A threonine on a helix of the target, a STAS domain-containing protein from Nocardiaceae, offered a nanobody both a side chain to nestle against and a backbone to hydrogen-bond with. Around it lay a largely nonpolar surface of isoleucine, leucine and valine. Every structure and binding outcome here was computed, and nothing was measured.

Target sequence: MTVTPHNLDDEGTTRSKAMAESTVAVAATGAIFTSVSAGTDAVLVRVHGDIDMRSAPILRDYICGRVSVGVRLVLDLTNVGFFGIAGLTVFTALDETVESAGTTWCLVEGHAVHRLLEATSVVPSVRRFTTVDSAL

Starting nanobody: QVQLVESGGGLVQAGGSLRLSCAASGIIFRGGFDGWYRQAPGKERELVAGIEGIGGSTYYADSVKGRFTISRDNAKNTVYLQMNSLKPEDTAVYYCAAITEDGGLKMYWGQGTQVTVSS

Co-folded model of the target and the binder:
């Protein structure tokens, strides 16, 4: 099943066409991952559900497969209901992958991510935002 | 009954090395986030190094990258911090902490061990 490409508009308003690109939605242990192009310079990866010891490795592999030269990655975790300690491995894997590809990533955190970062005092290496609009 | 016991602190000359150990009882350093935090006089407690329990990914403060190494021995239920090339700025009380996900985030702290680096 192929979803429409990078001109995907969830609310039925679009401008164009394209289906933008092949976007893979991955259902894993209560989490769904989607990606969509944001213009020509960014990819937006969105996560719904929980990121725990079972889903974090799957997210890590998914998201690192979306890293491309010349394209920055925006990771949107605002719809994550639970973000466990295992989710921190996604950040380190992304750091390594973007360094190898010569690009960057940034984080849009939600309440669950914020809670964990405060508890651990881990400071991600990248800029953090509270809304997708501010990260694009 | 959870107990974290730090050891290995002391006085050391700048450029020297120390190894801190944190032995746990009542919990298992598995599936959590285990780390070393430090607090210098007049400063906030900060994360120095951490290790997450499943993947073994490690995290370091920028000020210690390349000089400090965190590791874990699951058989001994012990976390270590190897501190090399010590600087006077590393002087602080070092605390072991374990963060677990058992019905929610739970944090356990050791009593701390003093590290003093003289010039």
């Amino acid at each position: 099943m192929t979803v429409t490409p990078h001109n995907l508009d969830d609310e039925g308003t679009t401008r164009s066409k394209a289906m933008a690109e092949s976007t893979v939605a991955v259902a894993a242990t209560g989490a769904i991952f989607t990606s969509v192009s944001a213009g020509t310079d960014a990819v937006l990866v969105r996560v719904h559900g929980d990121i725990d010891m079972r889903s974090a490795p799957i997210l890590r592999d998914y998201i690192c497969g979306r890293v491309s030269v010349g394209v920055r990655l925006v990771l949107d975790l605002t719809n994550v209901g639970f973000f466990g300690i295992a989710g921190l491995t996604v950040f380190t894997a992304l750091d390594e992958t973007v360094e190898s590809a010569g690009t960057t990533w940034c984080l849009v955190e939600g309440h669950a991510v914020h809670r964990l970062l405060e508890a651990t005092s881990v400071v991600p290496s990248v800029r953090r935002f509270t809304t997708v609009d501010s990260a694009l | 009954q959870v107990q974290l016991v730090e050891s290995g602190g002391g006085l050391v000359q700048a450029g020297g090395s120390l190894r801190l150990s944190c032995a746990a009882s009542g919990i298992i350093f598995r599936g959590g986030f285990d780390g070393w935090y430090r607090q210098a006089p007049g400063k906030e407690r900060e994360l120095v190094a951490g290790i997450e329990g499943i993947g073994g990914s490690t995290y370091y403060a920028d000020s210690v990258k390349g000089r400090f190494t965190i590791s874990r021995d699951n058989a001994k239920n012990t976390v270590y911090l190897q501190m090399n090339s010590l600087k006077p700025e590393d002087t602080a009380v070092y605390y072991c902490a374990a963060i677990t996900e058992d019905g929610g985030l739970k944090m356990y702290w050791g009593q701390g061990t003093q590290v003093t680096v003289s010039s």

Numbering runs sequentially along each chain, without an antibody scheme. The threonine, target T120, met the binder's F33 in CDR1, Y37 in the framework and I99 in CDR3, while CDR2 lay against target M53, L88 and T89. Each step mutated the reference, meaning the best design so far, and was compared with it.

## Step 1: E52D

E52D in CDR2 had a strongly negative predicted effect. The glutamate had rested against target T89, and the variant could not be placed reliably. Aspartate keeps the charge but is one carbon shorter, so it may have held that charge in a less suitable spot.

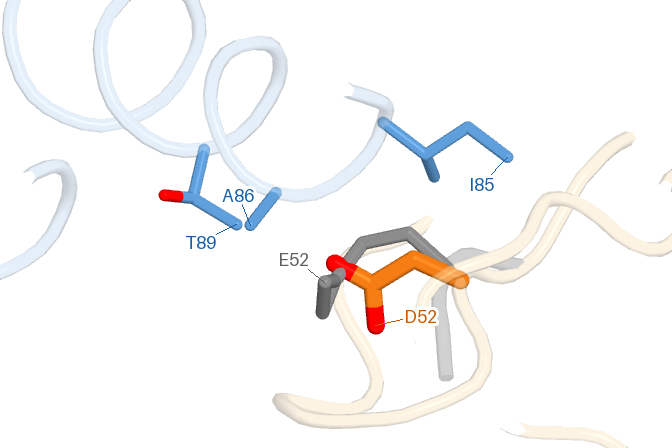
E52D overlaid on the reference pose, with the old side chain gray, the new one orange and target I85, A86 and T89 blue. The close-ups each come from a single predicted structure, whose polar contacts are dashed; the text follows the consensus of the predictions, so the two can differ.

## Step 2: G32W+S57N

G32W+S57N, in CDR1 and CDR2, came out far behind in the prediction. Binder G32 had only grazed target I85, as S57 had target T89, and no dependable complex emerged. Tryptophan may have crowded the space beside the glycine, but its effect could not be separated from the asparagine's.

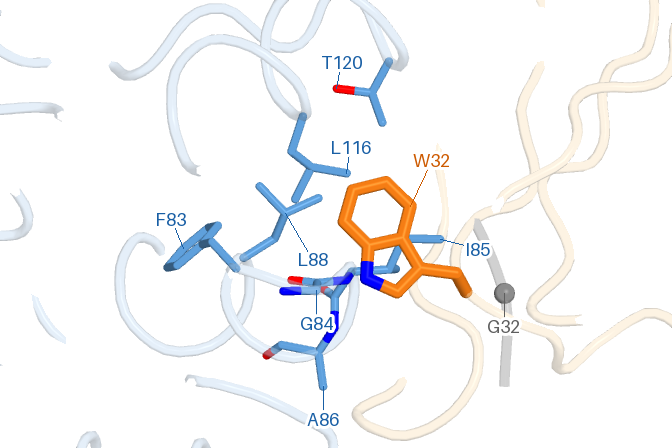
G32W overlaid on the reference pose, among target residues including I85, L88, L116 and T120.

## Step 3: I54V+L105G

I54V+L105G, in CDR2 and CDR3, was predicted to be very harmful. Binder I54 had touched target M53, and L105 had leaned on target R115 and L116. Both mutations removed nonpolar surface, so either could explain why the variant found no convincing position.

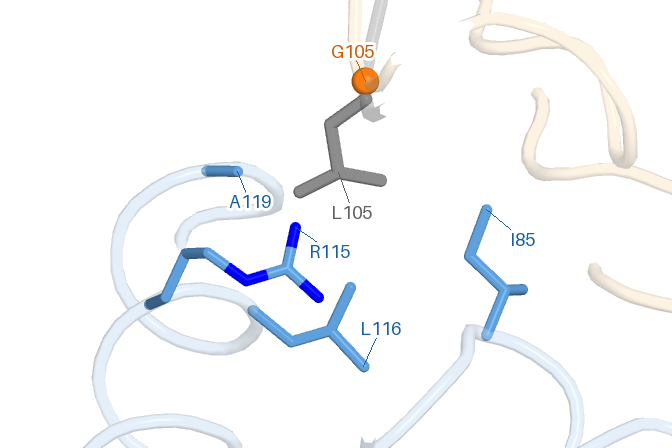
L105G superimposed on the reference pose, with target I85, R115, L116 and A119.

## Step 4: M107K

With M107K in CDR3, predicted affinity increased, and the variant became the reference. Lysine lay against target A119 just as methionine had, so the contacts did not explain the gain. Its charged tip may have suited a partly exposed position.

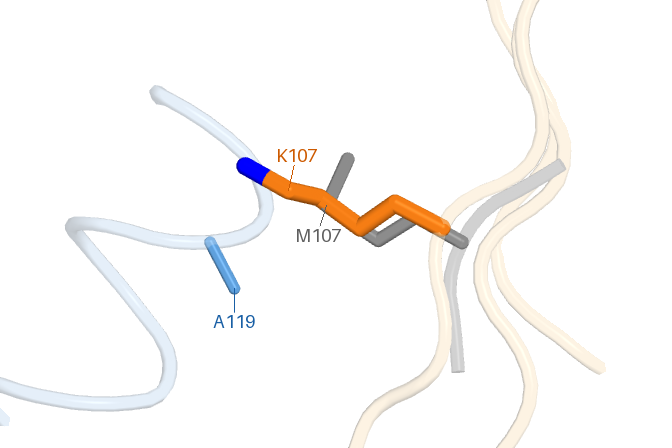
M107K beside target A119.

## Step 5: F33S

Predicted affinity decreased sharply with F33S in CDR1. The phenylalanine ring had bridged target I85, L88, T120 and V122, and without it the binding mode was uncertain. Small, polar serine probably could not cover this hydrophobic patch.

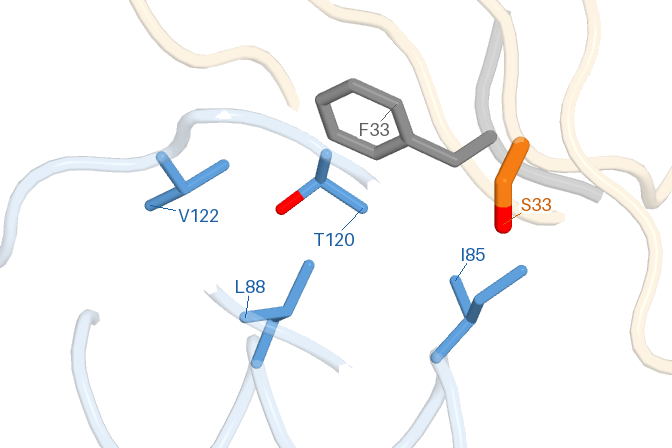
F33S overlaid on the reference pose, with target I85, L88, T120 and V122.

## Step 6: E52T+E101D

E52T+E101D, in CDR2 and CDR3, came out ahead in the prediction and joined M107K in the reference. Binder position 52 traded target T89 for I85 and L88, plausible partners for threonine's methyl group. Position 101 traded target G84 for F82, while still touching I85 and hydrogen-bonding to its backbone.

Nearby, binder S57 settled against target T89 and T92 and gained a hydrogen bond to T92. The shorter side chains may have allowed a closer fit, though neither mutation could be credited alone.

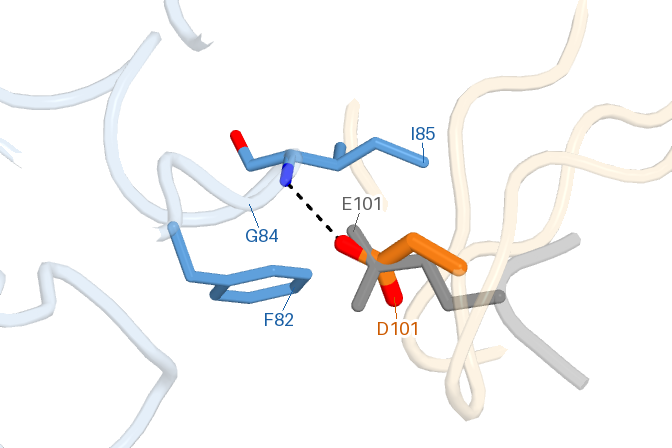
E101D with target F82, G84 and I85.

## Step 7: G55S

The predicted effect of G55S in CDR2 was strongly negative. Serine, like glycine, only brushed target T89, while binder S57 lost its hydrogen bond to target T92. These small changes hardly explained so large a drop; perhaps the loop needed a backbone shape that glycine adopts more easily.

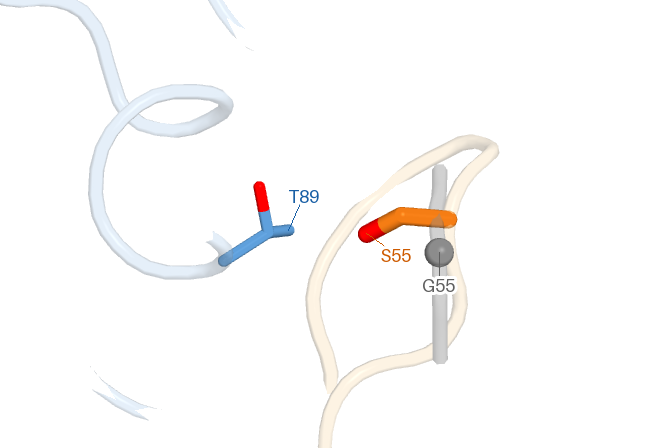
G55S near target T89.

## Step 8: F33N

F33N in CDR1 fell far behind the reference in the prediction. No reliable arrangement replaced the ring's contacts with target I85, L88, T120 and V122. Asparagine is larger than serine but also polar, which suggested that this patch called for a broad nonpolar side chain.

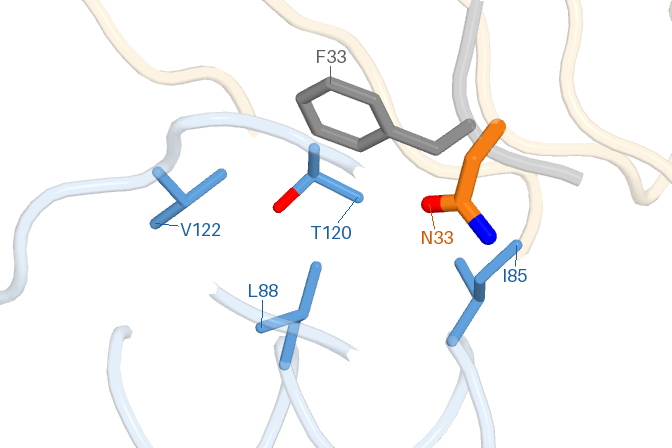
F33N superimposed on the reference pose, with target I85, L88, T120 and V122.

## Step 9: S57K

S57K in CDR2 was predicted to be harmless but brought no gain and was not kept. Lysine still touched target T92, without serine's hydrogen bond to it or contact with T89. Binder T52 also lost target L88, and Y59 lost its contact with T92 and its bond to the L88 backbone. The contacts did not show why these losses cost so little.

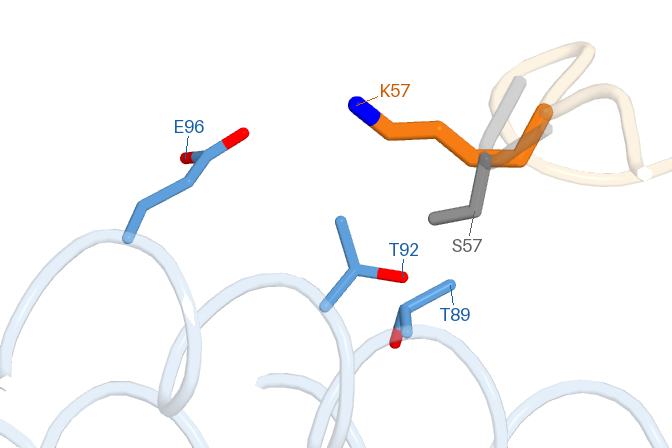
S57K with target T89, T92 and E96.

## Step 10: G32L

G32L in CDR1 decreased predicted affinity greatly. Glycine had made only glancing contact with target I85, yet the variant had no trustworthy placement. This single mutation suggested that the position needed glycine's small size or flexibility, consistent with the earlier pair containing tryptophan.

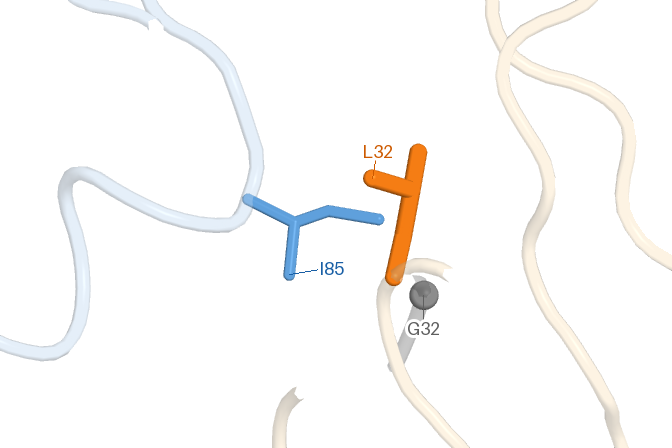
G32L overlaid on the reference pose near target I85.

## Step 11: I99N

I99N in CDR3 had a large negative predicted effect. Isoleucine had sat against target T120, and with asparagine the complex could not be modelled with confidence. An amide may have been costly to bury where a hydrocarbon side chain had fitted.

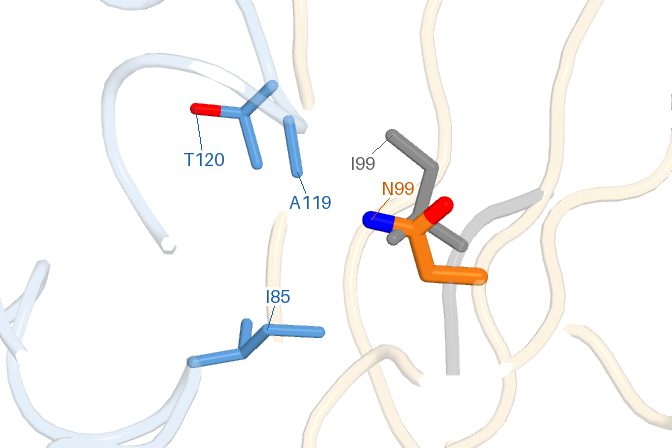
I99N laid over the reference pose, with target I85, A119 and T120.

## Step 12: I54Y

I54Y in CDR2 came out about level in the prediction, leaving the reference unchanged. Isoleucine had by now only skimmed target M53 and T89, whereas tyrosine pressed against M53, I85 and A86. However, binder T52 lost target L88, and S57 lost both its contact with T89 and its hydrogen bond to T92. The gains and losses may have cancelled.

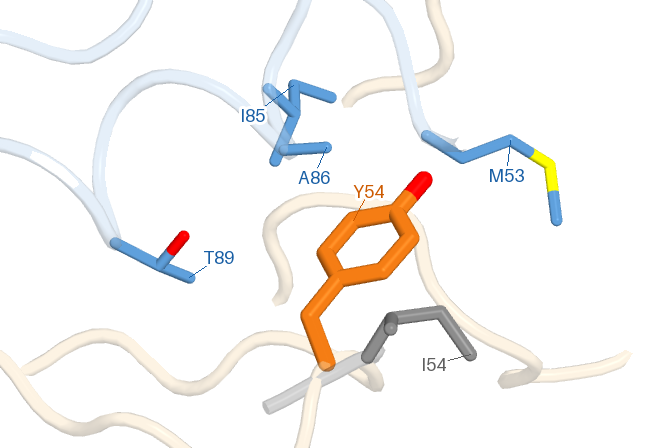
I54Y with target M53, I85, A86 and T89.

## Step 13: I99Y

I99Y in CDR3 was predicted to be severely harmful. Where isoleucine had met target T120, tyrosine gave no credible binding geometry. Together with the asparagine result, this pointed to a space suited to a medium-sized aliphatic side chain.

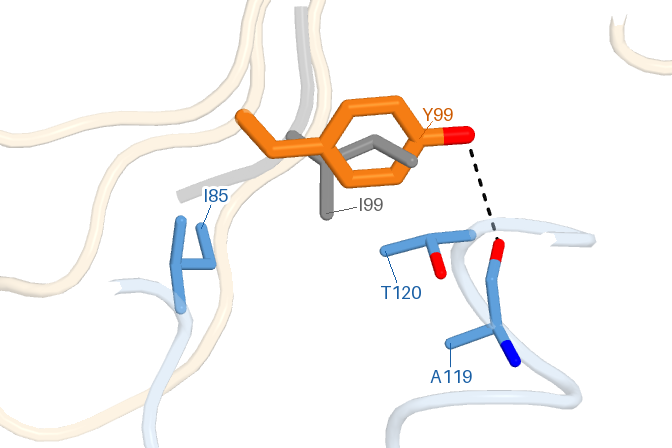
I99Y with target I85, A119 and T120.

## Step 14: Y59S+I99L

Predicted affinity decreased with Y59S+I99L, in CDR2 and CDR3. Binder Y59 had touched target L88, T92 and V122 and hydrogen-bonded to the L88 backbone; serine retained only V122. Leucine at binder position 99 kept target T120 and added I85 and A119, while S57 lost its bond to T92. Losing the tyrosine seemed the likelier cause, although neither mutation was tried alone.

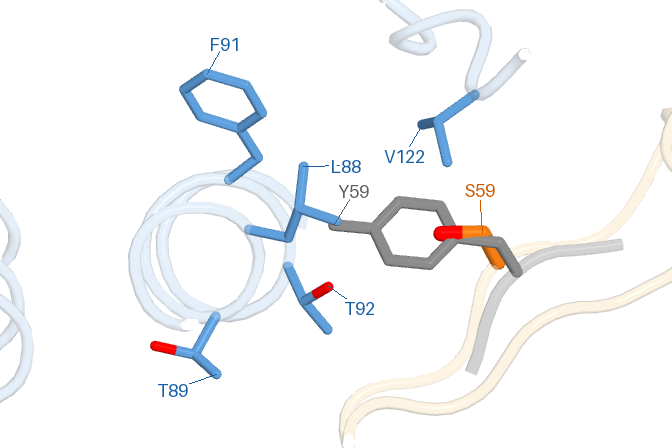
Y59S with target L88, T89, F91, T92 and V122.

## Step 15: Y59D+L105S

The prediction put Y59D+L105S, in CDR2 and CDR3, far behind. Binder Y59 had engaged target L88, T92 and V122, and L105 had covered target R115, L116 and A119. The variant's position on the target was unresolved, possibly because small polar residues left both areas uncovered.

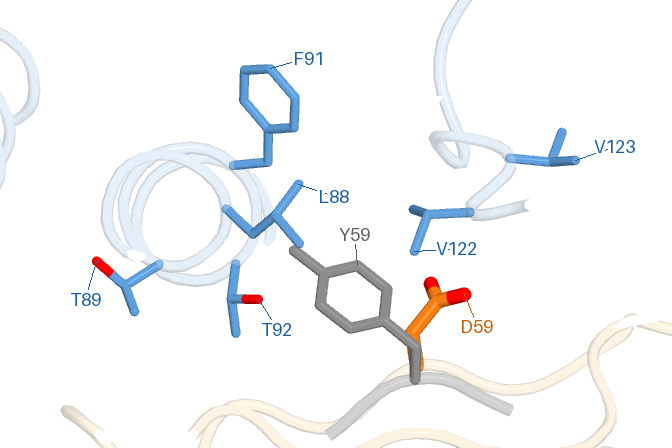
Y59D overlaid on the reference pose, among target residues including L88, F91, T92 and V122.

## Step 16: G103Y

G103Y in CDR3 was predicted to be helpful and was carried forward. Neither glycine nor tyrosine touched the target consistently, but binder D101 gained a contact with target G84. The benefit may have been indirect, through the shape of the loop.

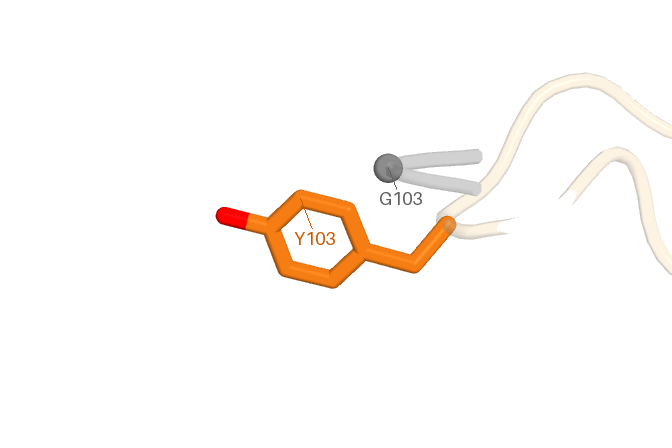
G103Y with the old binder laid onto the new pose and no target residue near enough to draw.

## The final design and what the target favored

The best design carried E52T+E101D+G103Y+M107K and came out far ahead of the start in the prediction, with an interface modelled at moderate confidence.

Final nanobody: QVQLVESGGGLVQAGGSLRLSCAASGIIFRGGFDGWYRQAPGKERELVAGITGIGGSTYYADSVKGRFTISRDNAKNTVYLQMNSLKPEDTAVYYCAAITDDYGLKKYWGQGTQVTVSS

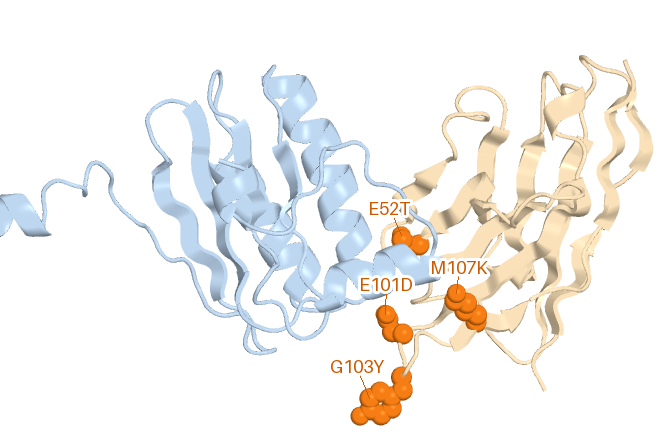
The whole final complex, with the target pale blue, the binder pale orange and the side chains that differ from the start as orange spheres.

The predictions favored a nonpolar centre, with an aromatic ring at binder position 33 over target I85, L88, T120 and V122, and a medium-sized aliphatic residue at 99 against T120. Binder Y59, bonded to the target L88 backbone, and L105, over target R115, L116 and A119, appeared worth keeping, though each was changed only in pairs. Framework Y37 and L47 contacted the target's T120 to V122 stretch but were never varied.

Around that centre, the predictions favored the shorter binder pair T52 and D101, the latter bonded to the target I85 backbone. They also favored tyrosine at 103 and lysine at 107, which in the final model hydrogen-bonded to the target A119 backbone. Binder positions 54 and 57 tolerated tyrosine and lysine, respectively, without gain. The changes to avoid, by these predictions, were replacing binder glycine 32 or 55, putting aspartate at 52, putting a small polar residue at 33, and putting a polar or bulky aromatic one at 99.